Researcher: The target is a DUF5615 domain-containing protein from Cyanophyceae.

Target sequence: MKLLFDENLSPKLPNRLSDIFPNSLHARDVGMKAKIDPIVWDYAKDNDLIIVSKDADMHDLSLVFGNPPKVIWIRLGNCSTLQVENLLRQEFRAIELFYEDQTLSLLALS

Starting nanobody, numbered sequentially along the chain: DVQLQASGGGSVQAGGSLRLSCVASQNISIFTLMGWYRQVPGSQRERVALIFGDRTAYAGSVEGRFTISRDNAKNSIYLQMNNLKPEDSAVYYCRASLSGSYWGQGTQVTVSS

This is the structural model for those sequences.
């Protein structure tokens, strides 16, 4: 499972989570110019990346357009990079089940 | 700061058509997500139609009857509404998103049976 972290999340997250989410990327690594960008959406779709975002518009896009790509919606509010890392580590099994179920497009984590 | 001006609402008989327009104060080519929403008093705004890159999507209740489009040269998005029903009566709002969300003032659509 590979993650694509949106612009509002730390670019350090791919390396910090490389033990359980190897080959993950940050939006700046794929040329993102806007917070919500069709280029990034299509890149995640084409490369089997799960988008990780705090943005409510990403939640709406997932509900409207479905998967691929799958979306993890982080509901932590104002939070540190360590809190996001710990949440993704805690929820690893839920993320595995989510990834394997082709009928699921969106996972909300808090 | 972006200003959105919605227009084209009015009163129409069921089965009729209206075309809503939304004009932006800035070049709309920079927005990656745009759409139309509607609201009946006392309810939440509901999503009617979206443009996201080359993708469009519609609420199930309007699919096949409404068409969203954009014209970058006129800094405008449109909602063509055909075969209107009384349940389509609402205030219609346009929206544009970039780093934040920008909303038009709304335009009233009233469909009589």
């Amino acid at each position: 499972m590979k993650l694509l972290f949106d612009e509002n999340l730390s670019p350090k997250l791919p390396n910090r989570l490389s033990d359980i989410f190897p080959n993950s990327l940050h939006a700046r690594d794929v040329g993102m110019k806007a917070k919500i960008d069709p280029i990034v959406w299509d890149y995640a779709k084409d490369n089997d990346l799960i988008i990780v975002s705090k943005d409510a518009d990403m939640h709406d896009l997932s509900l409207v357009f479905g998967n691929p790509p799958k979306v993890i919606w982080i509901r932590l509010g104002n939070c540190s990079t360590l809190q996001v890392e710990n949440l993704l580590r805690q929820e690893f099994r839920a993320i595995e089940l989510f990834y394997e179920d082709q009928t699921l497009s969106l996972l909300a984590l808090s | 700061d972006v200003q959105l001006q919605a227009s084209g609402g009015g009163s129409v008989q069921a089965g009729g058509s209206l075309r809503l327009s939304c004009v932006a104060s800035q070049n709309i080519s920079i927005f990656t997500l745009m759409g139309w929403y509607r609201q009946v008093p006392g309810s939440q705004r509901e999503r009617v139609a979206l443009i996201f890159g080359d993708r469009t999507a519609y609420a199930g209740s309007v699919e096949g009857r409404f068409t969203i489009s954009r014209d970058n040269a006129k800094n405008s998005i449109y909602l063509q509404m055909n075969n209107l029903k009384p349940e389509d009566s609402a205030v219609y709002y346009c929206r544009a998103s970039l780093s934040g969300s920008y909303w038009g003032q709304g335009t009233q659509v009233t469909v009589s049976s």

Modeller: All structures and binding effects here are predicted by computation, not measured.

Researcher: The first step is T32P+L98G. In CDR1, T32 hydrogen-bonds to the backbone of target I36 and rests on P38; in CDR3, L98 grazes target A34 and K35. Predicted gain, loss or no change?

Modeller: Gain, making this the current lead. P32 gives up the hydrogen bond but lies against target I36 and P38, while G98 stays peripheral. Proline may stiffen the loop, though either change could be responsible.

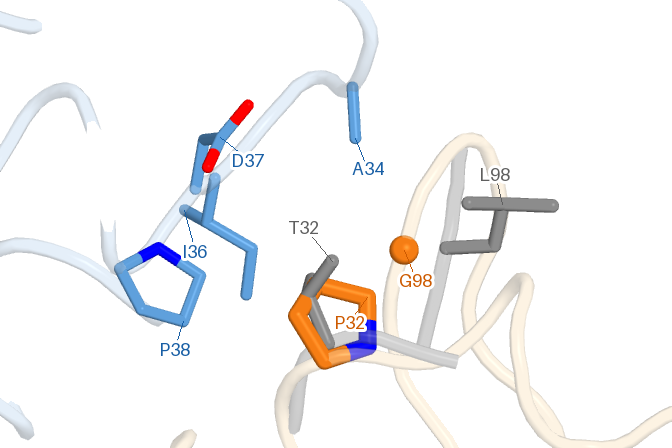
T32P+L98G beside target A34, I36, D37 and P38, with old side chains gray, new ones orange and target residues blue. In every panel, a dashed line is a polar contact in that particular model; only those that persist from model to model count as bonds in the text.

Researcher: In CDR2, F52 nestles among target D37, P38, W41, L61 and F65, and T56 brushes F65. How does F52D+T56S look for binding?

Modeller: Poor; predicted binding deteriorates sharply, and no reliable binding mode emerges. A carboxylate in that largely hydrophobic pocket is the likelier culprit.

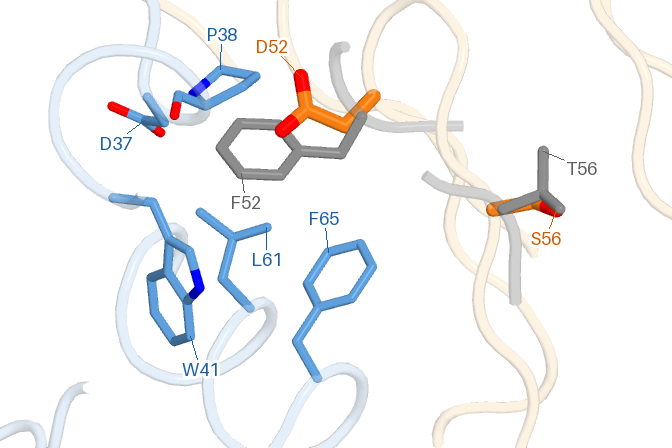
F52D+T56S with target D37, P38, W41, L61 and F65.

Researcher: CDR3's R95 forms a salt bridge with target D57, and G98 skims target K35 and I36. What happens to binding with R95K+G98Q?

Modeller: It likely drops steeply, with placement uncertain. Lysine keeps the charge but may lack arginine's reach, and glutamine could disturb the loop.

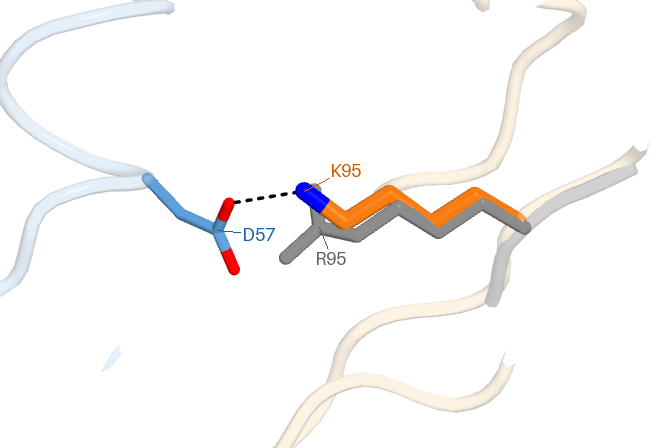
R95K beside target D57.

Researcher: CDR2's A57 sits against target F65. Is A57G worth synthesizing for tighter binding?

Modeller: Yes, the predicted gain is large, and it becomes the current lead. G57 only grazes target V64 and F65. Binder L33 loses target L61, but framework Y37 gains a hydrogen bond to target D60, and framework R47 meets target L63. Removing the methyl probably lets the nanobody settle better against this helix.

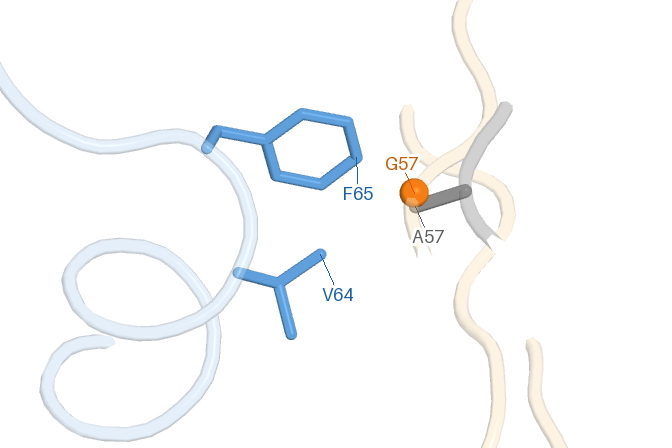
A57G beside target V64 and F65.

Researcher: From that light contact with V64 and F65, is G57L a predicted gain, loss or no change?

Modeller: A large loss, without a dependable model of the complex. Leucine suits hydrophobic neighbors chemically, but there is probably too little room.

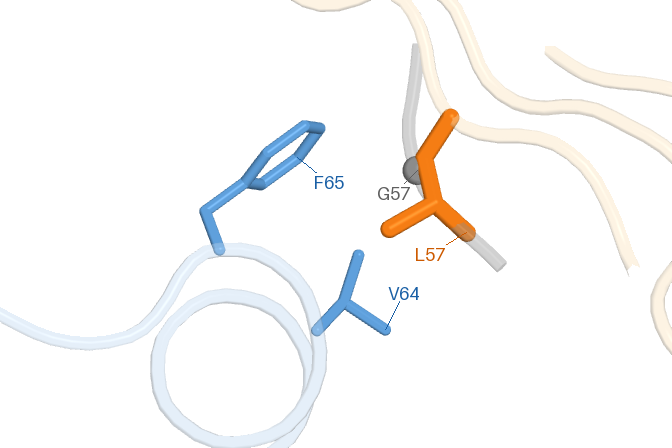
G57L beside target V64 and F65.

Researcher: CDR2's L50 contacts target D60, L61, V64 and F65. F52 fills its pocket, which includes target I36, G57 skims the helix, and R95 pairs with target D57. How does L50M+F52I+G57S+R95H look?

Modeller: Poor; predicted binding falls heavily and the docking is unresolved. The aromatic ring, the glycine and the arginine all go at once, so I cannot apportion blame.

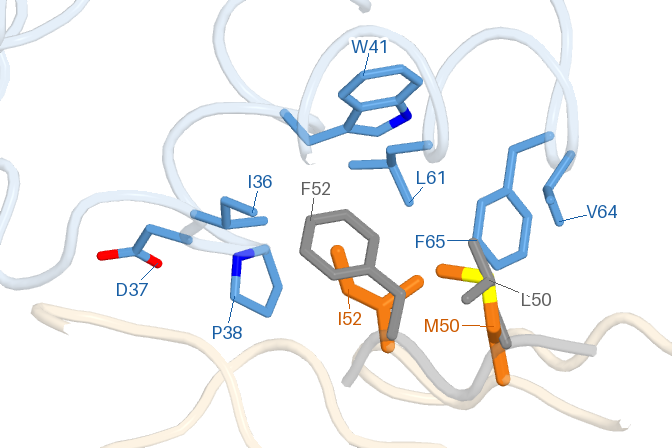
F52I and L50M with target I36, D37, P38, W41, L61, V64 and F65.

Researcher: T56 brushes target F65, while CDR3's S99, G100 and S101 make no lasting contact. What happens with T56I+S99D+G100S+S101A?

Modeller: Binding likely goes up, and all four changes join the current lead. D99 now leans on target A34, I56 still just brushes F65, and S100 and A101 stay clear. The new contact may help, as might an acid near target lysines, but nothing isolates either effect.

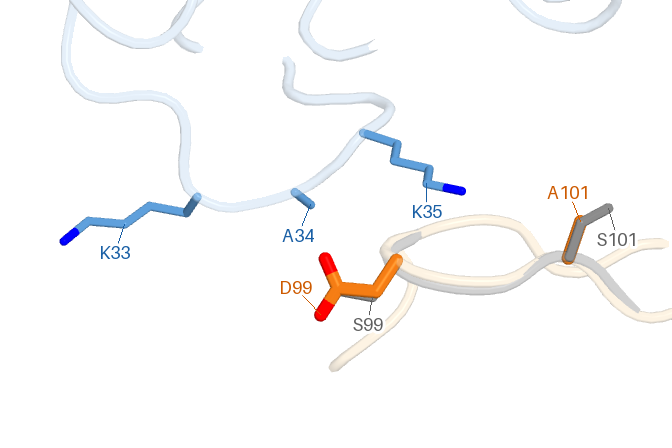
S99D and S101A with target K33, A34 and K35.

Researcher: CDR3's S97 hydrogen-bonds to target D57, and G98 lightly touches target A34, K35 and I36. Is S97Y+G98E worth making?

Modeller: No, it probably binds much worse. Y97 lies against target I36 and D57 and hydrogen-bonds to target D55, while E98 remains marginal. However, serine's bond is gone, and binder Y37 and L50 lose target D60. The added bulk may shift the nanobody off the helix.

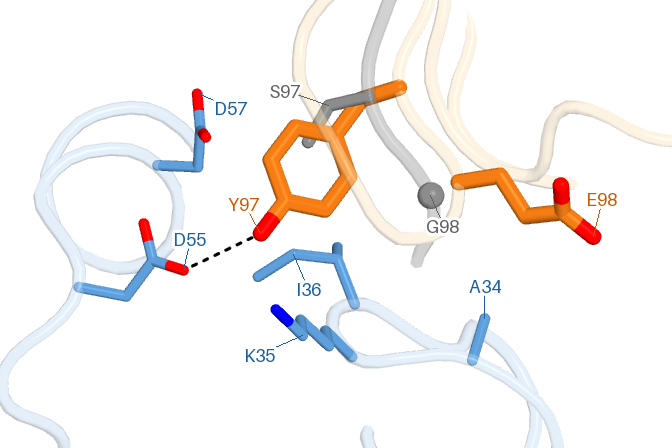
S97Y+G98E with target A34, K35, I36, D55 and D57.

Researcher: P32 rests on target P38, G57 skims V64 and F65, and R95 and S97 both engage target D57. Gain, loss or no change from P32Y+G57K+R95K+S97W?

Modeller: A predicted loss. Y32 meets target I36 and K57 presses against V64 and F65, but K95 and W97 hold nothing steadily. Binder Y37 loses its bond to target D60, and binder D54 approaches the like-charged target D42. Weakening the polar contacts plausibly outweighs the new packing.

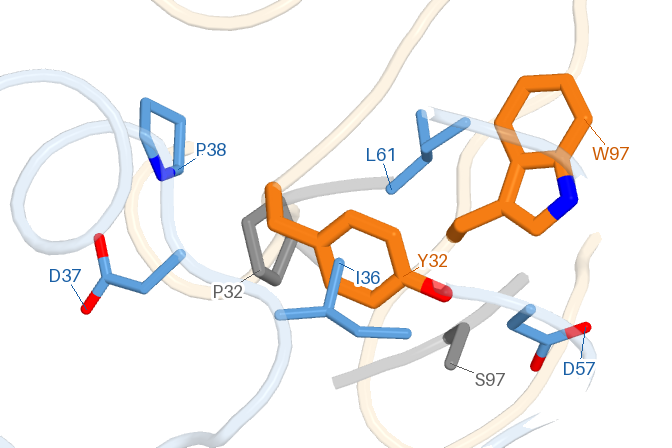
P32Y and S97W with target I36, D37, P38, D57 and L61.

Researcher: Again starting from glycine's faint contact with V64 and F65, how does G57P look?

Modeller: Poor; predicted binding deteriorates greatly. P57 contacts both residues more fully, yet binder R47 and L50 lose packing against target D60, and L50 also leaves V64. The ring may wedge the surfaces apart or distort the binder's backbone.

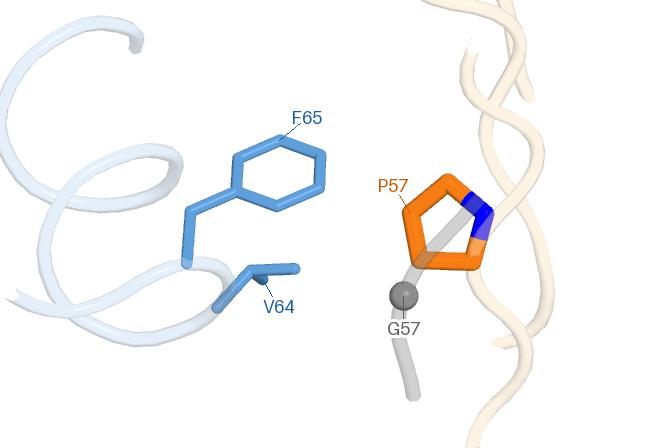
G57P beside target V64 and F65.

Researcher: CDR2's R55 forms a salt bridge with target D42, rests on F65 and sits near the like-charged K45. What happens with R55K?

Modeller: Binding likely stays put, so the current lead stands. K55 keeps the bridge and the F65 contact, and is no longer close to K45. Either long, positive side chain seems to serve.

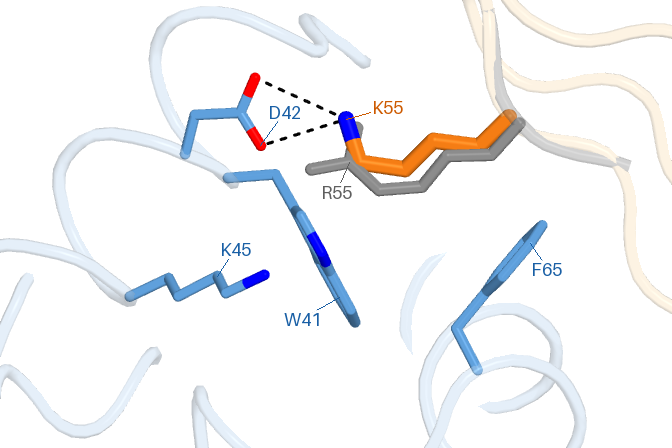
R55K with target W41, D42, K45 and F65.

Researcher: G57 still only skims target V64 and F65. Is G57F worth synthesizing?

Modeller: No, it probably binds far worse, and its orientation cannot be pinned down. A ring might seem a natural partner for F65, but crowding again looks likely.

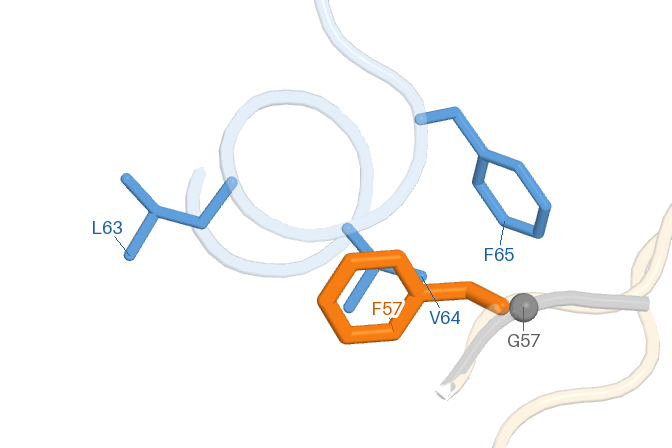
G57F laid onto the earlier design's pose, with target L63, V64 and F65.

Researcher: Back to R55, which pairs with target D42 and touches F65. Gain, loss or no change from R55I?

Modeller: A predicted loss. I55 keeps F65 but cannot form the salt bridge. Elsewhere, binder F52 loses target I36, P32 gains it, and D99 hydrogen-bonds to the backbone of target K35. Since lysine is tolerated, the missing charge probably matters most.

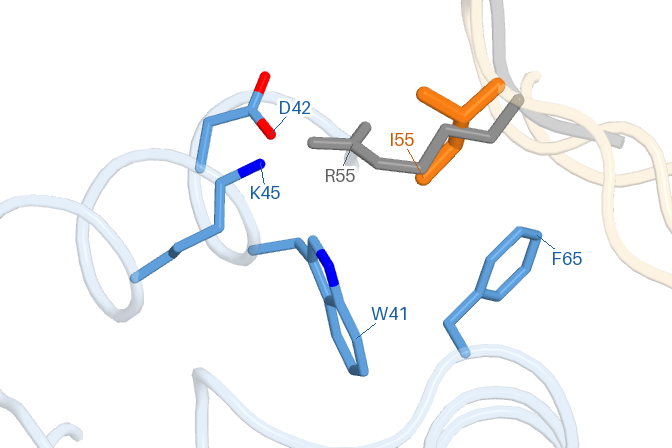
R55I with target W41, D42, K45 and F65.

Researcher: F52 lies between the target's I36–P38 stretch and W41, L61 and F65. How does F52T look?

Modeller: Poor; predicted binding collapses, leaving no trustworthy arrangement. This single change shows how much depends on the phenylalanine. Threonine is presumably too small and polar to fill the pocket.

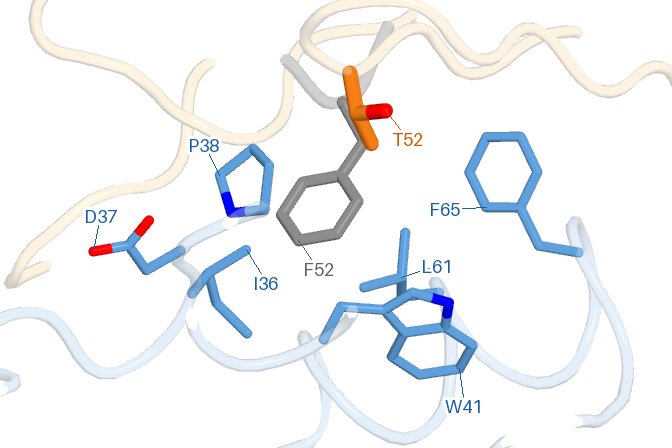
F52T with target I36, D37, P38, W41, L61 and F65.

Researcher: F52 occupies that pocket, G53 grazes target P38, G57 skims the helix, and S97 bonds to target D57. What happens with F52W+G53K+G57S+S97L?

Modeller: Binding likely goes far down, with no settled complex to inspect. Every change adds bulk, and leucine cannot make serine's hydrogen bond, so tryptophan alone cannot be judged.

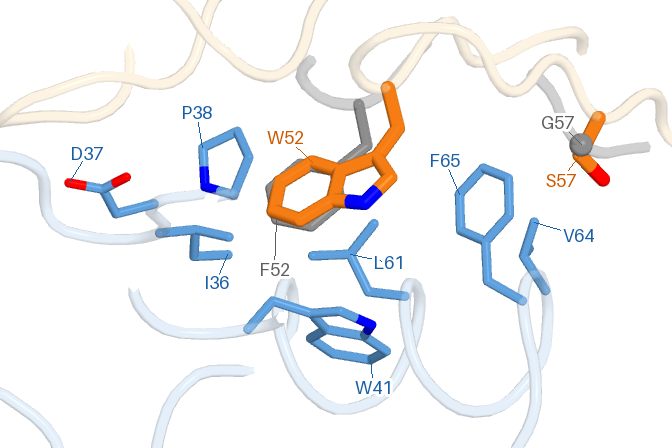
F52W and G57S with target I36, D37, P38, W41, L61, V64 and F65.

Researcher: CDR1's I30 has no stable contact, F52 is in its pocket, I56 brushes target F65, and G98 skims target A34 through I36. Is I30T+F52Y+I56T+G98L worth making?

Modeller: No, it probably binds much worse. Y52 keeps most of the packing and adds hydrogen bonds to the backbone of target I36 and D37. T30 stays clear, while T56 and L98, both reversions, remain marginal. These contacts do not explain the loss.

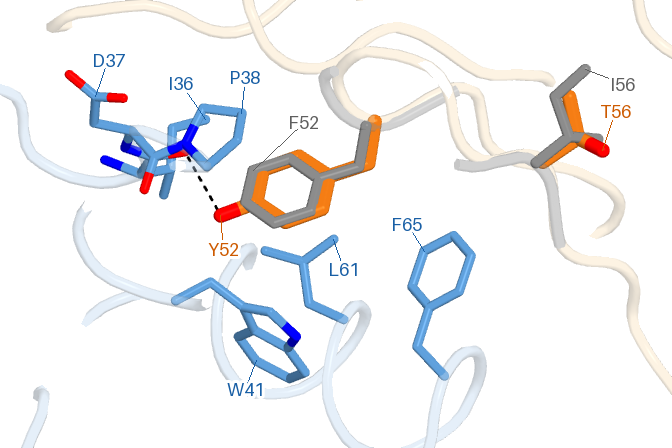
F52Y and I56T with target I36, D37, P38, W41, L61 and F65.

Researcher: R55 bridges to target D42, and G57 grazes V64 and F65. Gain, loss or no change from R55Y+G57P?

Modeller: A large predicted loss, with the binding geometry in doubt. Proline is already damaging alone, and tyrosine removes the charge facing D42.

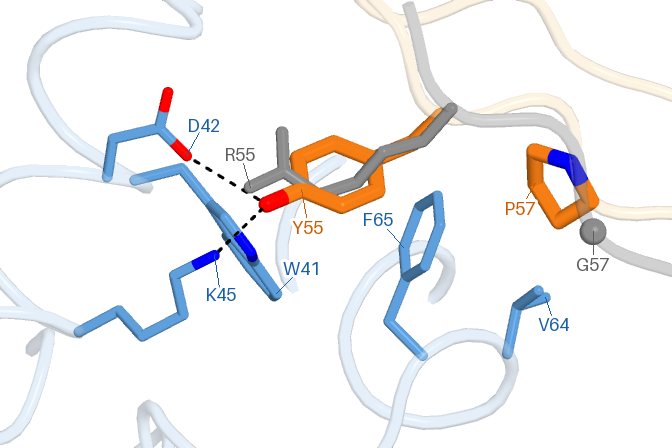
R55Y+G57P with target W41, D42, K45, V64 and F65.

Researcher: Which design comes out best overall?

Modeller: The one carrying T32P+T56I+A57G+L98G+S99D+G100S+S101A. It is predicted to bind far better than the start, with a confidently modelled interface.

Its sequence is: DVQLQASGGGSVQAGGSLRLSCVASQNISIFPLMGWYRQVPGSQRERVALIFGDRIGYAGSVEGRFTISRDNAKNSIYLQMNNLKPEDSAVYYCRASGDSAYWGQGTQVTVSS

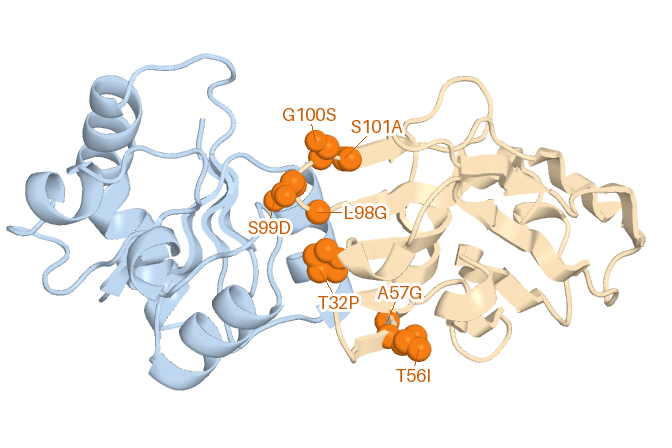
The whole final complex, target pale blue and binder pale orange, with side chains that differ from the start as orange spheres.

Researcher: What does this target want from a binder?

Modeller: The predictions favor phenylalanine at binder position 52, in the pocket lined by target I36, P38, W41, L61 and F65, with hydrophobic support from binder L33 and L50. They favor glycine at binder 57, where space beside target V64 and F65 appears tight.

Around that core, the target's acids find partners: D42 takes arginine or lysine at binder 55, D57 takes binder R95 and the small hydroxyl of S97, and D60 takes framework Y37 and R47. P32, G98 and D99 fit at the edge, though their benefit appears only in combinations.

The predictions argue against small or polar replacements at binder 52, added bulk or proline at 57, losing the charge at 55, and combinations that disturb R95 or S97. Extra contacts at one position are a poor bargain when neighboring ones are lost.